Designing a nanobody against a bacterial helix-turn-helix protein

Target, a bacterial DNA-binding helix-turn-helix protein: MEQELIFKNRIRMWRAEKRISQGELAELVGVSRQTISSIENLQFCPSARLALLICVALEKSFEEVFYFDLEQSLSNKRKTKLLLEEQKE

Starting nanobody (the binder), numbered sequentially along its chain: QVQLQESGGGLVQAGGSLRLSCAASGSLSNIINEGWYRQAPGKEREFVAAIDDEGDTDYADSVKGRFTISRDNAKNTVYLQMNSLKPEDTAVYYCAVNQFRSGLYKYWGQGTQVTVSS

Predicted structure:
Amino acid sequence: MEQELIFKNRIRMWRAEKRISQGELAELVGVSRQTISSIENLQFCPSARLALLICVALEKSFEEVFYFDLEQSLSNKRKTKLLLEEQKE
Amino acid sequence: QVQLQESGGGLVQAGGSLRLSCAASGSLSNIINEGWYRQAPGKEREFVAAIDDEGDTDYADSVKGRFTISRDNAKNTVYLQMNSLKPEDTAVYYCAVNQFRSGLYKYWGQGTQVTVSS
Repeated sequence: MEQELIFKNRIRMWRAEKRISQGELAELVGVSRQTISSIENLQFCPSARLALLICVALEKSFEEVFYFDLEQSLSNKRKTKLLLEEQKE
Repeated sequence: QVQLQESGGGLVQAGGSLRLSCAASGSLSNIINEGWYRQAPGKEREFVAAIDDEGDTDYADSVKGRFTISRDNAKNTVYLQMNSLKPEDTAVYYCAVNQFRSGLYKYWGQGTQVTVSS
């Protein structure tokens, strides 16, 4: 069975560093507070555009804010995929 | 700088409709989102609707299904079509623009009054 990549974020952490609320971040990027809340709680995966806007608003790089939670088994599958791609010409 | 001018407000009976317009002028490069907010007397300003530069929209729950945001890029104008108006929609409506320069900046219009009578 294939294991899913788990897409996560650090928005709550970086909002706390900037001392801004979900509503204030939402206003900065032009969406509803509920949209920010849903992204933080992993109920909604943002578009690449919205993800980058959030990074701009938080003054962080994409990798500082968004990441895959790579488990041991997914890491092994990633290594296998890279090896197969290197054999492909 | 971005300058915003709202128009289209007024007095309307409950159940009626209004269309607000927000004309933008000035330095309009890298505008990311355009939106509408409202403030009733004695209350905090609240989000109403927004449209991004790709045309994706977002709405407050209280207006979903009744209000529609749209944009005419040729006229640099954003519209808010307000249908099935309720007395609770009475507020000053502000348009706002988010712009990226060396960071995110937000610009506000002067506001237009919408009054919904019962």

Every structure and binding outcome here comes from computation, and none has been measured.

Round 1. The starting nanobody is the first baseline, and it receives I32S + E54W + N98K, one mutation each in CDR1, CDR2 and CDR3. The old residues have no contacts to assign, because the starting design cannot be placed reliably on the target. The variant is predicted to bind worse. Its placement is just as uncertain, so there are no contacts to explain the difference, and the mutations are dropped.

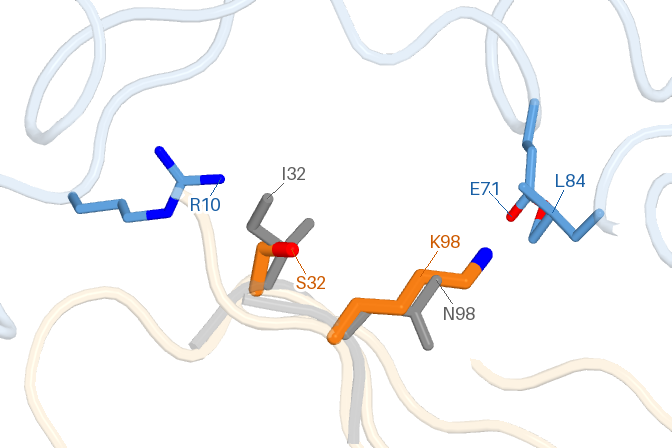
N98K and I32S near target R10, E71 and L84, with the old binder laid onto the new pose, old side chains in gray, new ones in orange and target residues in blue. Dashes in these pictures mark polar contacts in a single prediction; the description keeps to bonds found in a majority of the models.

Round 2. N33W + D52H + L104F again changes all three CDRs, at positions with no established partners. The modelled interface improves greatly, and a definite binding arrangement appears. In CDR1, W33 hydrogen-bonds to the backbone of target E27 and L28 and lies against V29 and G30. In CDR2, H52 hydrogen-bonds to the backbone of target V29 and G30, rests against G30 and R49, and also hydrogen-bonds to R49. In CDR3, F104 settles on target L28, V56 and A57.

A target helix ends around V29, and helix ends typically leave backbone carbonyls free. Tryptophan and histidine each offer a hydrogen-bond donor on a flat ring, which plausibly suits such a surface, while phenylalanine can cover the neighboring hydrophobic patch. The credit cannot be divided among the mutations, and all three enter the baseline.

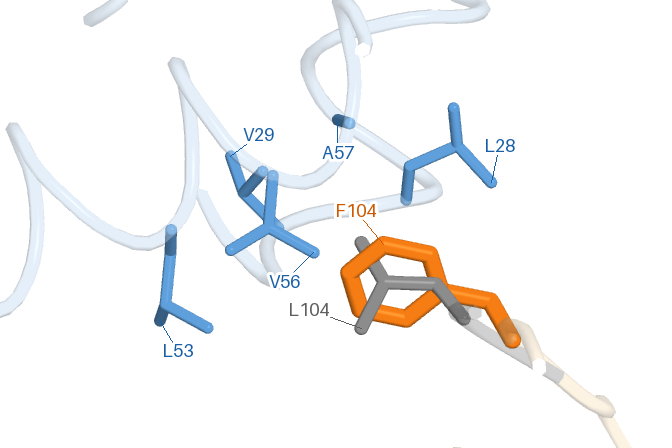
L104F with target L28, V29, L53, V56 and A57.

Round 3. The next mutations are W33Y + D53S + N98D. Binder W33 holds the target's helix end, D53 in CDR2 forms a salt bridge with target R49, and N98 only grazes target E27 and L28. This combination comes out far behind in the prediction, with no dependable placement left. Tyrosine may not reproduce the geometry of the tryptophan hydrogen bonds, serine has no charge to offer R49, and aspartate at 98 would put a negative charge near E27. Any of these could contribute, and the baseline stands.

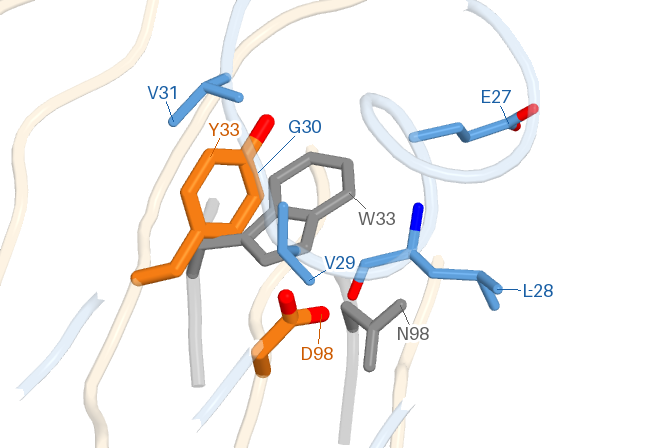
W33Y and N98D with target residues E27 through V31.

Round 4. D53M + Y59E alters two CDR2 residues, the aspartate paired with target R49 and a tyrosine that just brushes target S32. The variant is predicted to bind worse than the baseline. Binder M53 makes only glancing contact with R49, and binder E59 remains as marginal as the tyrosine was. The lost salt bridge is the likelier cause, since it is the clear change at the interface. Neither mutation is kept.

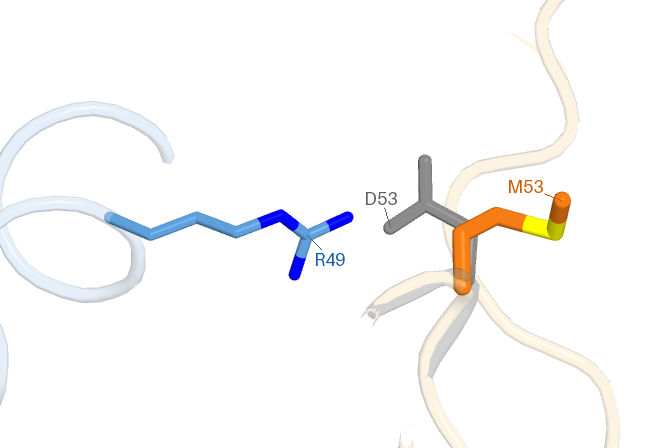
D53M with target R49.

Round 5. W33T + E54Y + F104I replaces the tryptophan at the target's helix end, a CDR2 glutamate that leans on target R49 and forms a salt bridge with it, and the phenylalanine on target L28, V56 and A57. The modelled interface deteriorates sharply, to the point that the binder can no longer be located with confidence. Threonine and isoleucine are smaller than the rings they replace and probably cannot span the same surfaces, although the change at 54 may also matter. The baseline is unchanged.

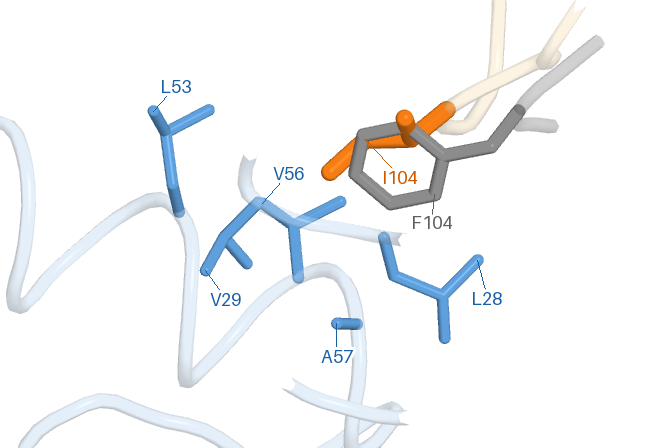
F104I with target L28, V29, L53, V56 and A57.

Round 6. In W33N + K106P, both old residues touch target E27. Binder W33 bonds to its backbone as part of the hold on the helix end, and K106 in CDR3 lies against it in a salt bridge. Predicted binding is far worse, and the model settles on no reliable arrangement. Asparagine can donate hydrogen bonds but lacks the reach and broad face of tryptophan, while proline removes a charge pair and restricts the backbone. This round alone cannot separate the two effects, and the pair is discarded.

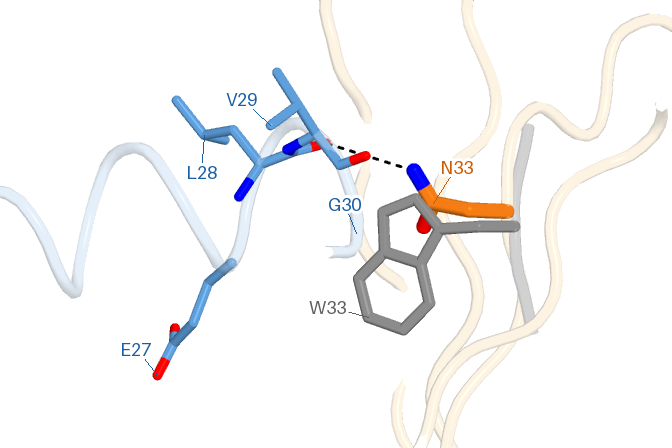
W33N with target E27, L28, V29 and G30.

Round 7. E54V + K106P removes the binder's salt bridges from E54 to target R49 and from K106 to target E27. The variant comes out ahead in the prediction and becomes the baseline. Binder V54 still rests against R49, presumably on the nonpolar part of its side chain. P106 has no persistent partner, but the binder's framework residue W108 now lies against E27.

Exposed salt bridges often contribute little, because their charges must give up favorable contact with water, and R49 still has binder D53 to pair with. Proline may also steady CDR3, though neither mutation is tested alone. Since K106P is tolerated here, W33N is the likely source of the loss in round 6.

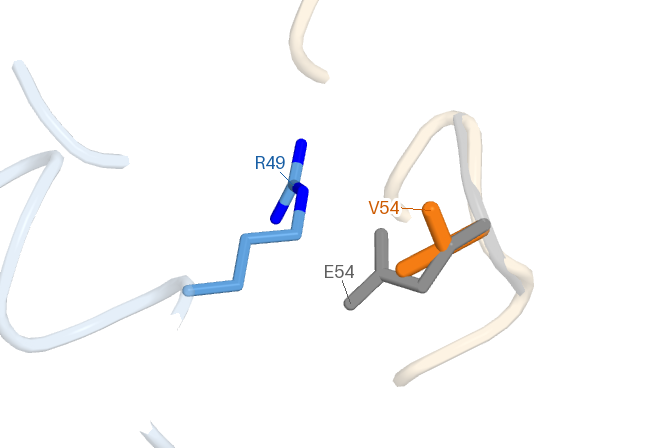
E54V with target R49.

Round 8. A50K + N98F + F100W enlarges three binder side chains. A50 in CDR2 lightly touches target G30, N98 skims target E27 and L28, and F100 in CDR3 sits against target V56. The result is predicted to bind much worse, and its position on the target becomes uncertain. Crowding is a reasonable guess, since a light contact does not imply room for a large residue, but no single mutation can be blamed. All three are dropped.

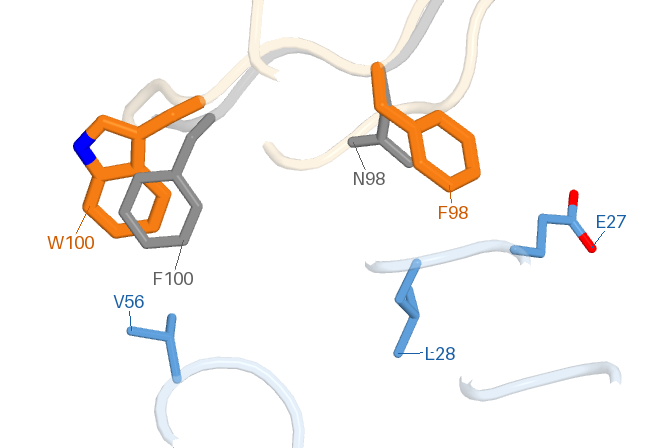
F100W and N98F near target E27, L28 and V56, with the variant laid onto the earlier design's pose.

Round 9. A50H + D53Y + D58E falls entirely within CDR2. Binder A50 is just within reach of target G30, and D53 pairs with target R49. Binder D58 lies against target V31 and hydrogen-bonds to the backbone of S32 and the side chains of S32 and T35. The modelled interface deteriorates badly, so the baseline stays.

Some contacts are new: H50 meets target G30 and bonds to its backbone, binder Y37 reaches target E27, and N98 bonds to the backbone of target L28. However, Y53 scarcely reaches R49, and the longer E58 loses the bond to the S32 side chain while keeping the others. Binder W33 also leaves target V29, and framework F47 leaves target V31. The added contacts apparently do not make up for the lost salt bridge and the disturbed fit.

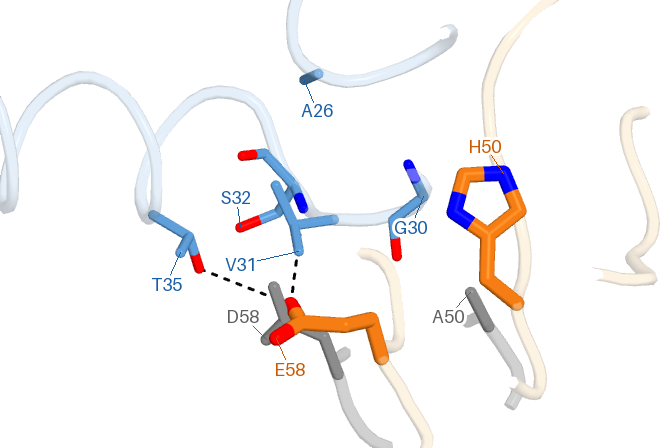
D58E and A50H with target A26, G30, V31, S32 and T35.

Round 10. N98M is a single CDR3 mutation, replacing the asparagine that hovers at the edge of target E27 and L28. It is predicted to bind better. M98 makes a real packing contact with L28, a residue that binder F104 also covers. A flexible, nonpolar side chain probably suits this leucine better than a short polar amide does. The gain belongs to this mutation alone, and it joins the baseline.

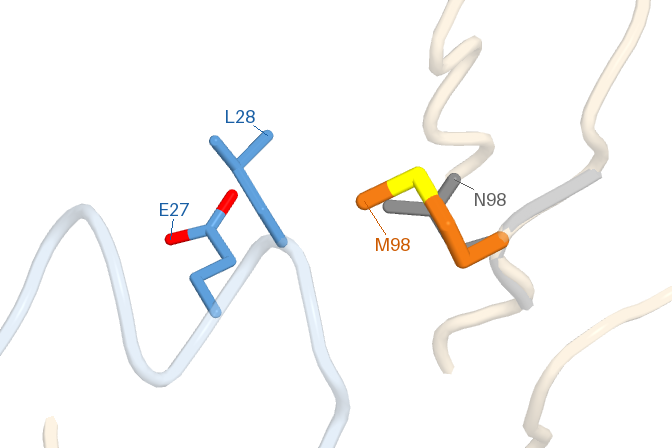
N98M with target E27 and L28.

Round 11. The mutations are I32P + H52M + D53N. Binder I32 rests on target L53 and hydrogen-bonds to target R49 through its own backbone. H52 links the backbone of target V29 and G30 with R49, and D53 supplies the salt bridge to R49. The variant falls far behind in the prediction. P32 keeps the L53 contact but loses the backbone bond, M52 shifts to target L50 without any of the histidine's hydrogen bonds, and N53 offers R49 only a neutral hydrogen bond. Each mutation weakens the polar network around R49, which probably explains the size of the loss. None is retained.

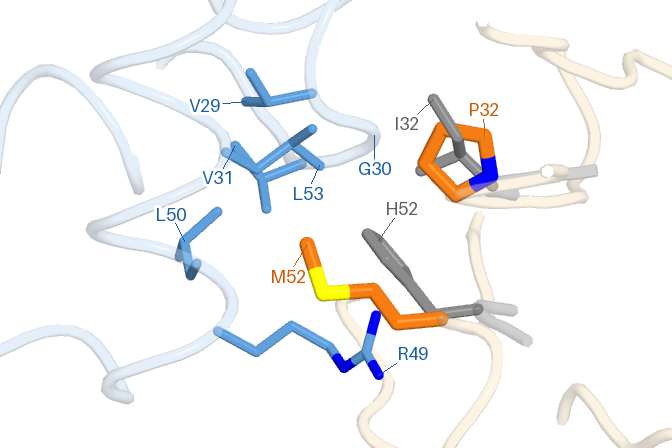
H52M and I32P with target V29, G30, V31, R49, L50 and L53.

Round 12. D53E + D58M changes the binder aspartate paired with target R49 and the one that lies on target V31 and bonds to S32 and T35. The modelled interface deteriorates. E53 keeps the negative charge yet hardly contacts R49, which suggests that side-chain length matters too. M58 still lies on V31 but makes no hydrogen bonds. Elsewhere, binder F47 gains contact with target G30, while W33 loses its packing against target E27 and H52 loses its bond to the target V29 backbone. Both aspartates stay in the baseline.

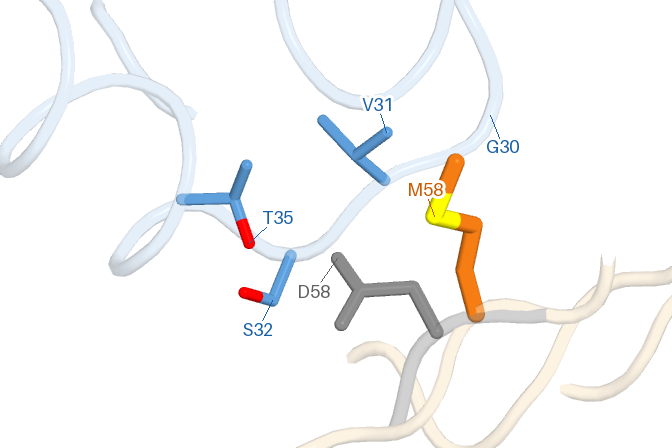
D58M with target G30, V31, S32 and T35.

Round 13. M98L exchanges the methionine resting on target L28 for another hydrophobic residue of similar size. The leucine variant is predicted to bind worse. L98 only brushes L28, and binder W33 loses contact with target V29. Hydrophobicity alone therefore seems insufficient here: the longer, unbranched methionine probably reaches a spot that branched leucine cannot. M98 remains.

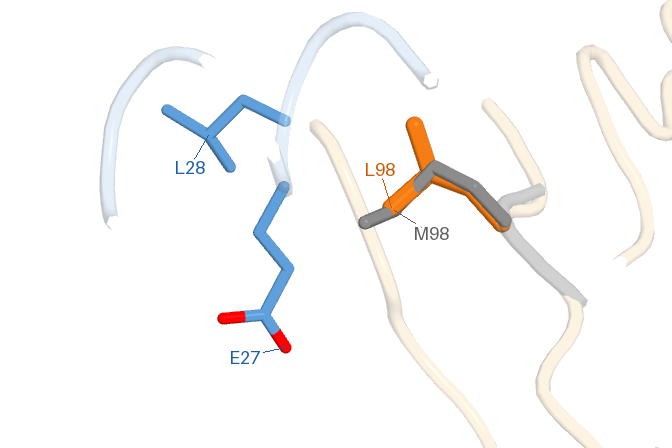
M98L with target E27 and L28.

Round 14. Y59Q + F100M + F104E changes the binder tyrosine at the fringe of target S32, along with F100 on target V56 and F104 on target L28, V56 and A57. The prediction puts this variant far behind. Q59 stays peripheral, M100 finds no lasting contact, and E104 brings its negative charge close to that of target E59. Binder P106 also takes over the contact with target E27 from W108. Uncovering the hydrophobic patch and adding charge repulsion are the likely causes, and the mutations are dropped.

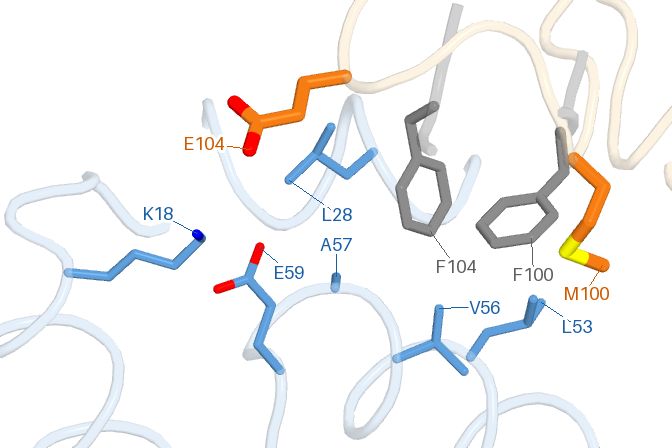
F104E and F100M with target K18, L28, L53, V56, A57 and E59.

Round 15. H52G + D58Y + F104W touches three parts of the interface. Binder H52 bridges target V29, G30 and R49, D58 engages target V31, S32 and T35, and F104 covers the hydrophobic patch. The variant is predicted to bind far worse, and no trustworthy complex emerges. Glycine removes the histidine ring, tyrosine is unlikely to match the compact bonding of aspartate, and tryptophan may be too large for the patch. Their separate effects are unknown, and the baseline holds.

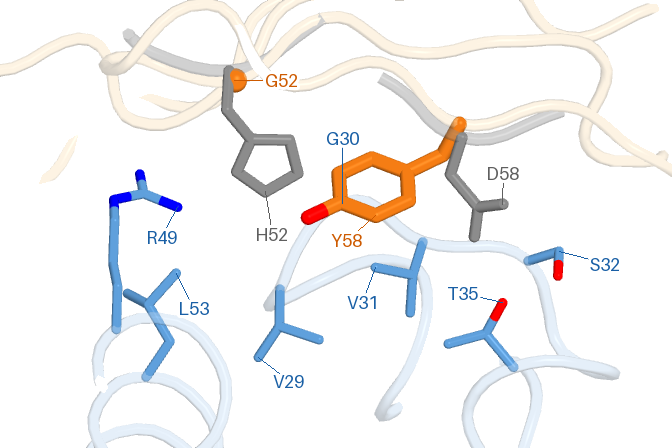
D58Y and H52G near target V29, G30, V31, S32, T35, R49 and L53, with the variant laid onto the earlier design's pose.

Round 16. Y59L + F104Y replaces the binder tyrosine that grazes target S32 and adds a hydroxyl to the ring on target L28, V56 and A57. The pair comes out behind in the prediction. L59 still only grazes S32, while Y104 keeps the ring's contacts and gains a hydrogen bond to the backbone of target L53. These contacts do not explain the decline. Burying the hydroxyl may cost more than the bond returns, or binder Y59 may help support CDR2. Neither mutation is kept.

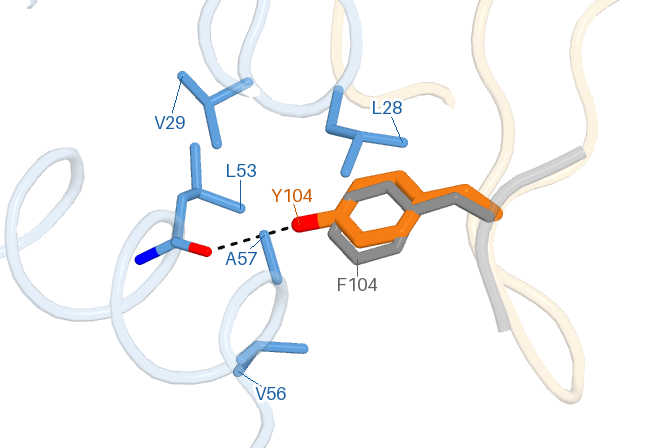
F104Y with target L28, V29, L53, V56 and A57.

The best design overall is the baseline from round 10, which carries N33W + D52H + E54V + N98M + L104F + K106P. It has a confidently modelled interface and is predicted to bind far better than the starting nanobody.

Final sequence: QVQLQESGGGLVQAGGSLRLSCAASGSLSNIIWEGWYRQAPGKEREFVAAIHDVGDTDYADSVKGRFTISRDNAKNTVYLQMNSLKPEDTAVYYCAVMQFRSGFYPYWGQGTQVTVSS

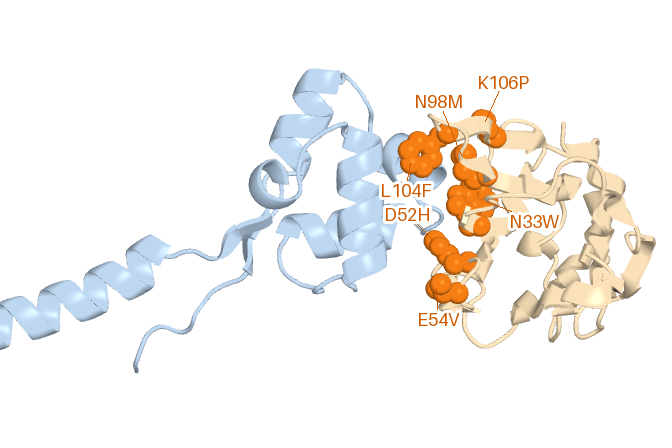
The whole final complex, with the target in pale blue, the binder in pale orange and the side chains that differ from the start as orange spheres.

The predictions favor a binder that caps the target's helix end at E27 to G30 with rings able to hydrogen-bond to the backbone, here W33 and H52. Next to these, they favor nonpolar cover for target L28, V56 and A57, supplied by phenylalanines at binder positions 100 and 104 and a flexible methionine at 98. Target R49 is best served by a short acidic residue at binder 53, supported by H52, the backbone of I32 and packing from V54. A second aspartate, at binder 58, fits target S32 and T35, while framework F47 lies against target V31 and S32 and W108 against target E27.

The predictions disfavor replacing W33 or H52, lengthening or neutralizing either aspartate, and putting a negative charge at binder 104 near target E59, although these changes were all tested alongside others. Leucine at 98 is disfavored on its own, and adding bulk at 50, 98 and 100 together also fares poorly. The salt bridges from binder 54 and 106 appear dispensable, and an extra hydrogen bond does not by itself make a better modelled interface.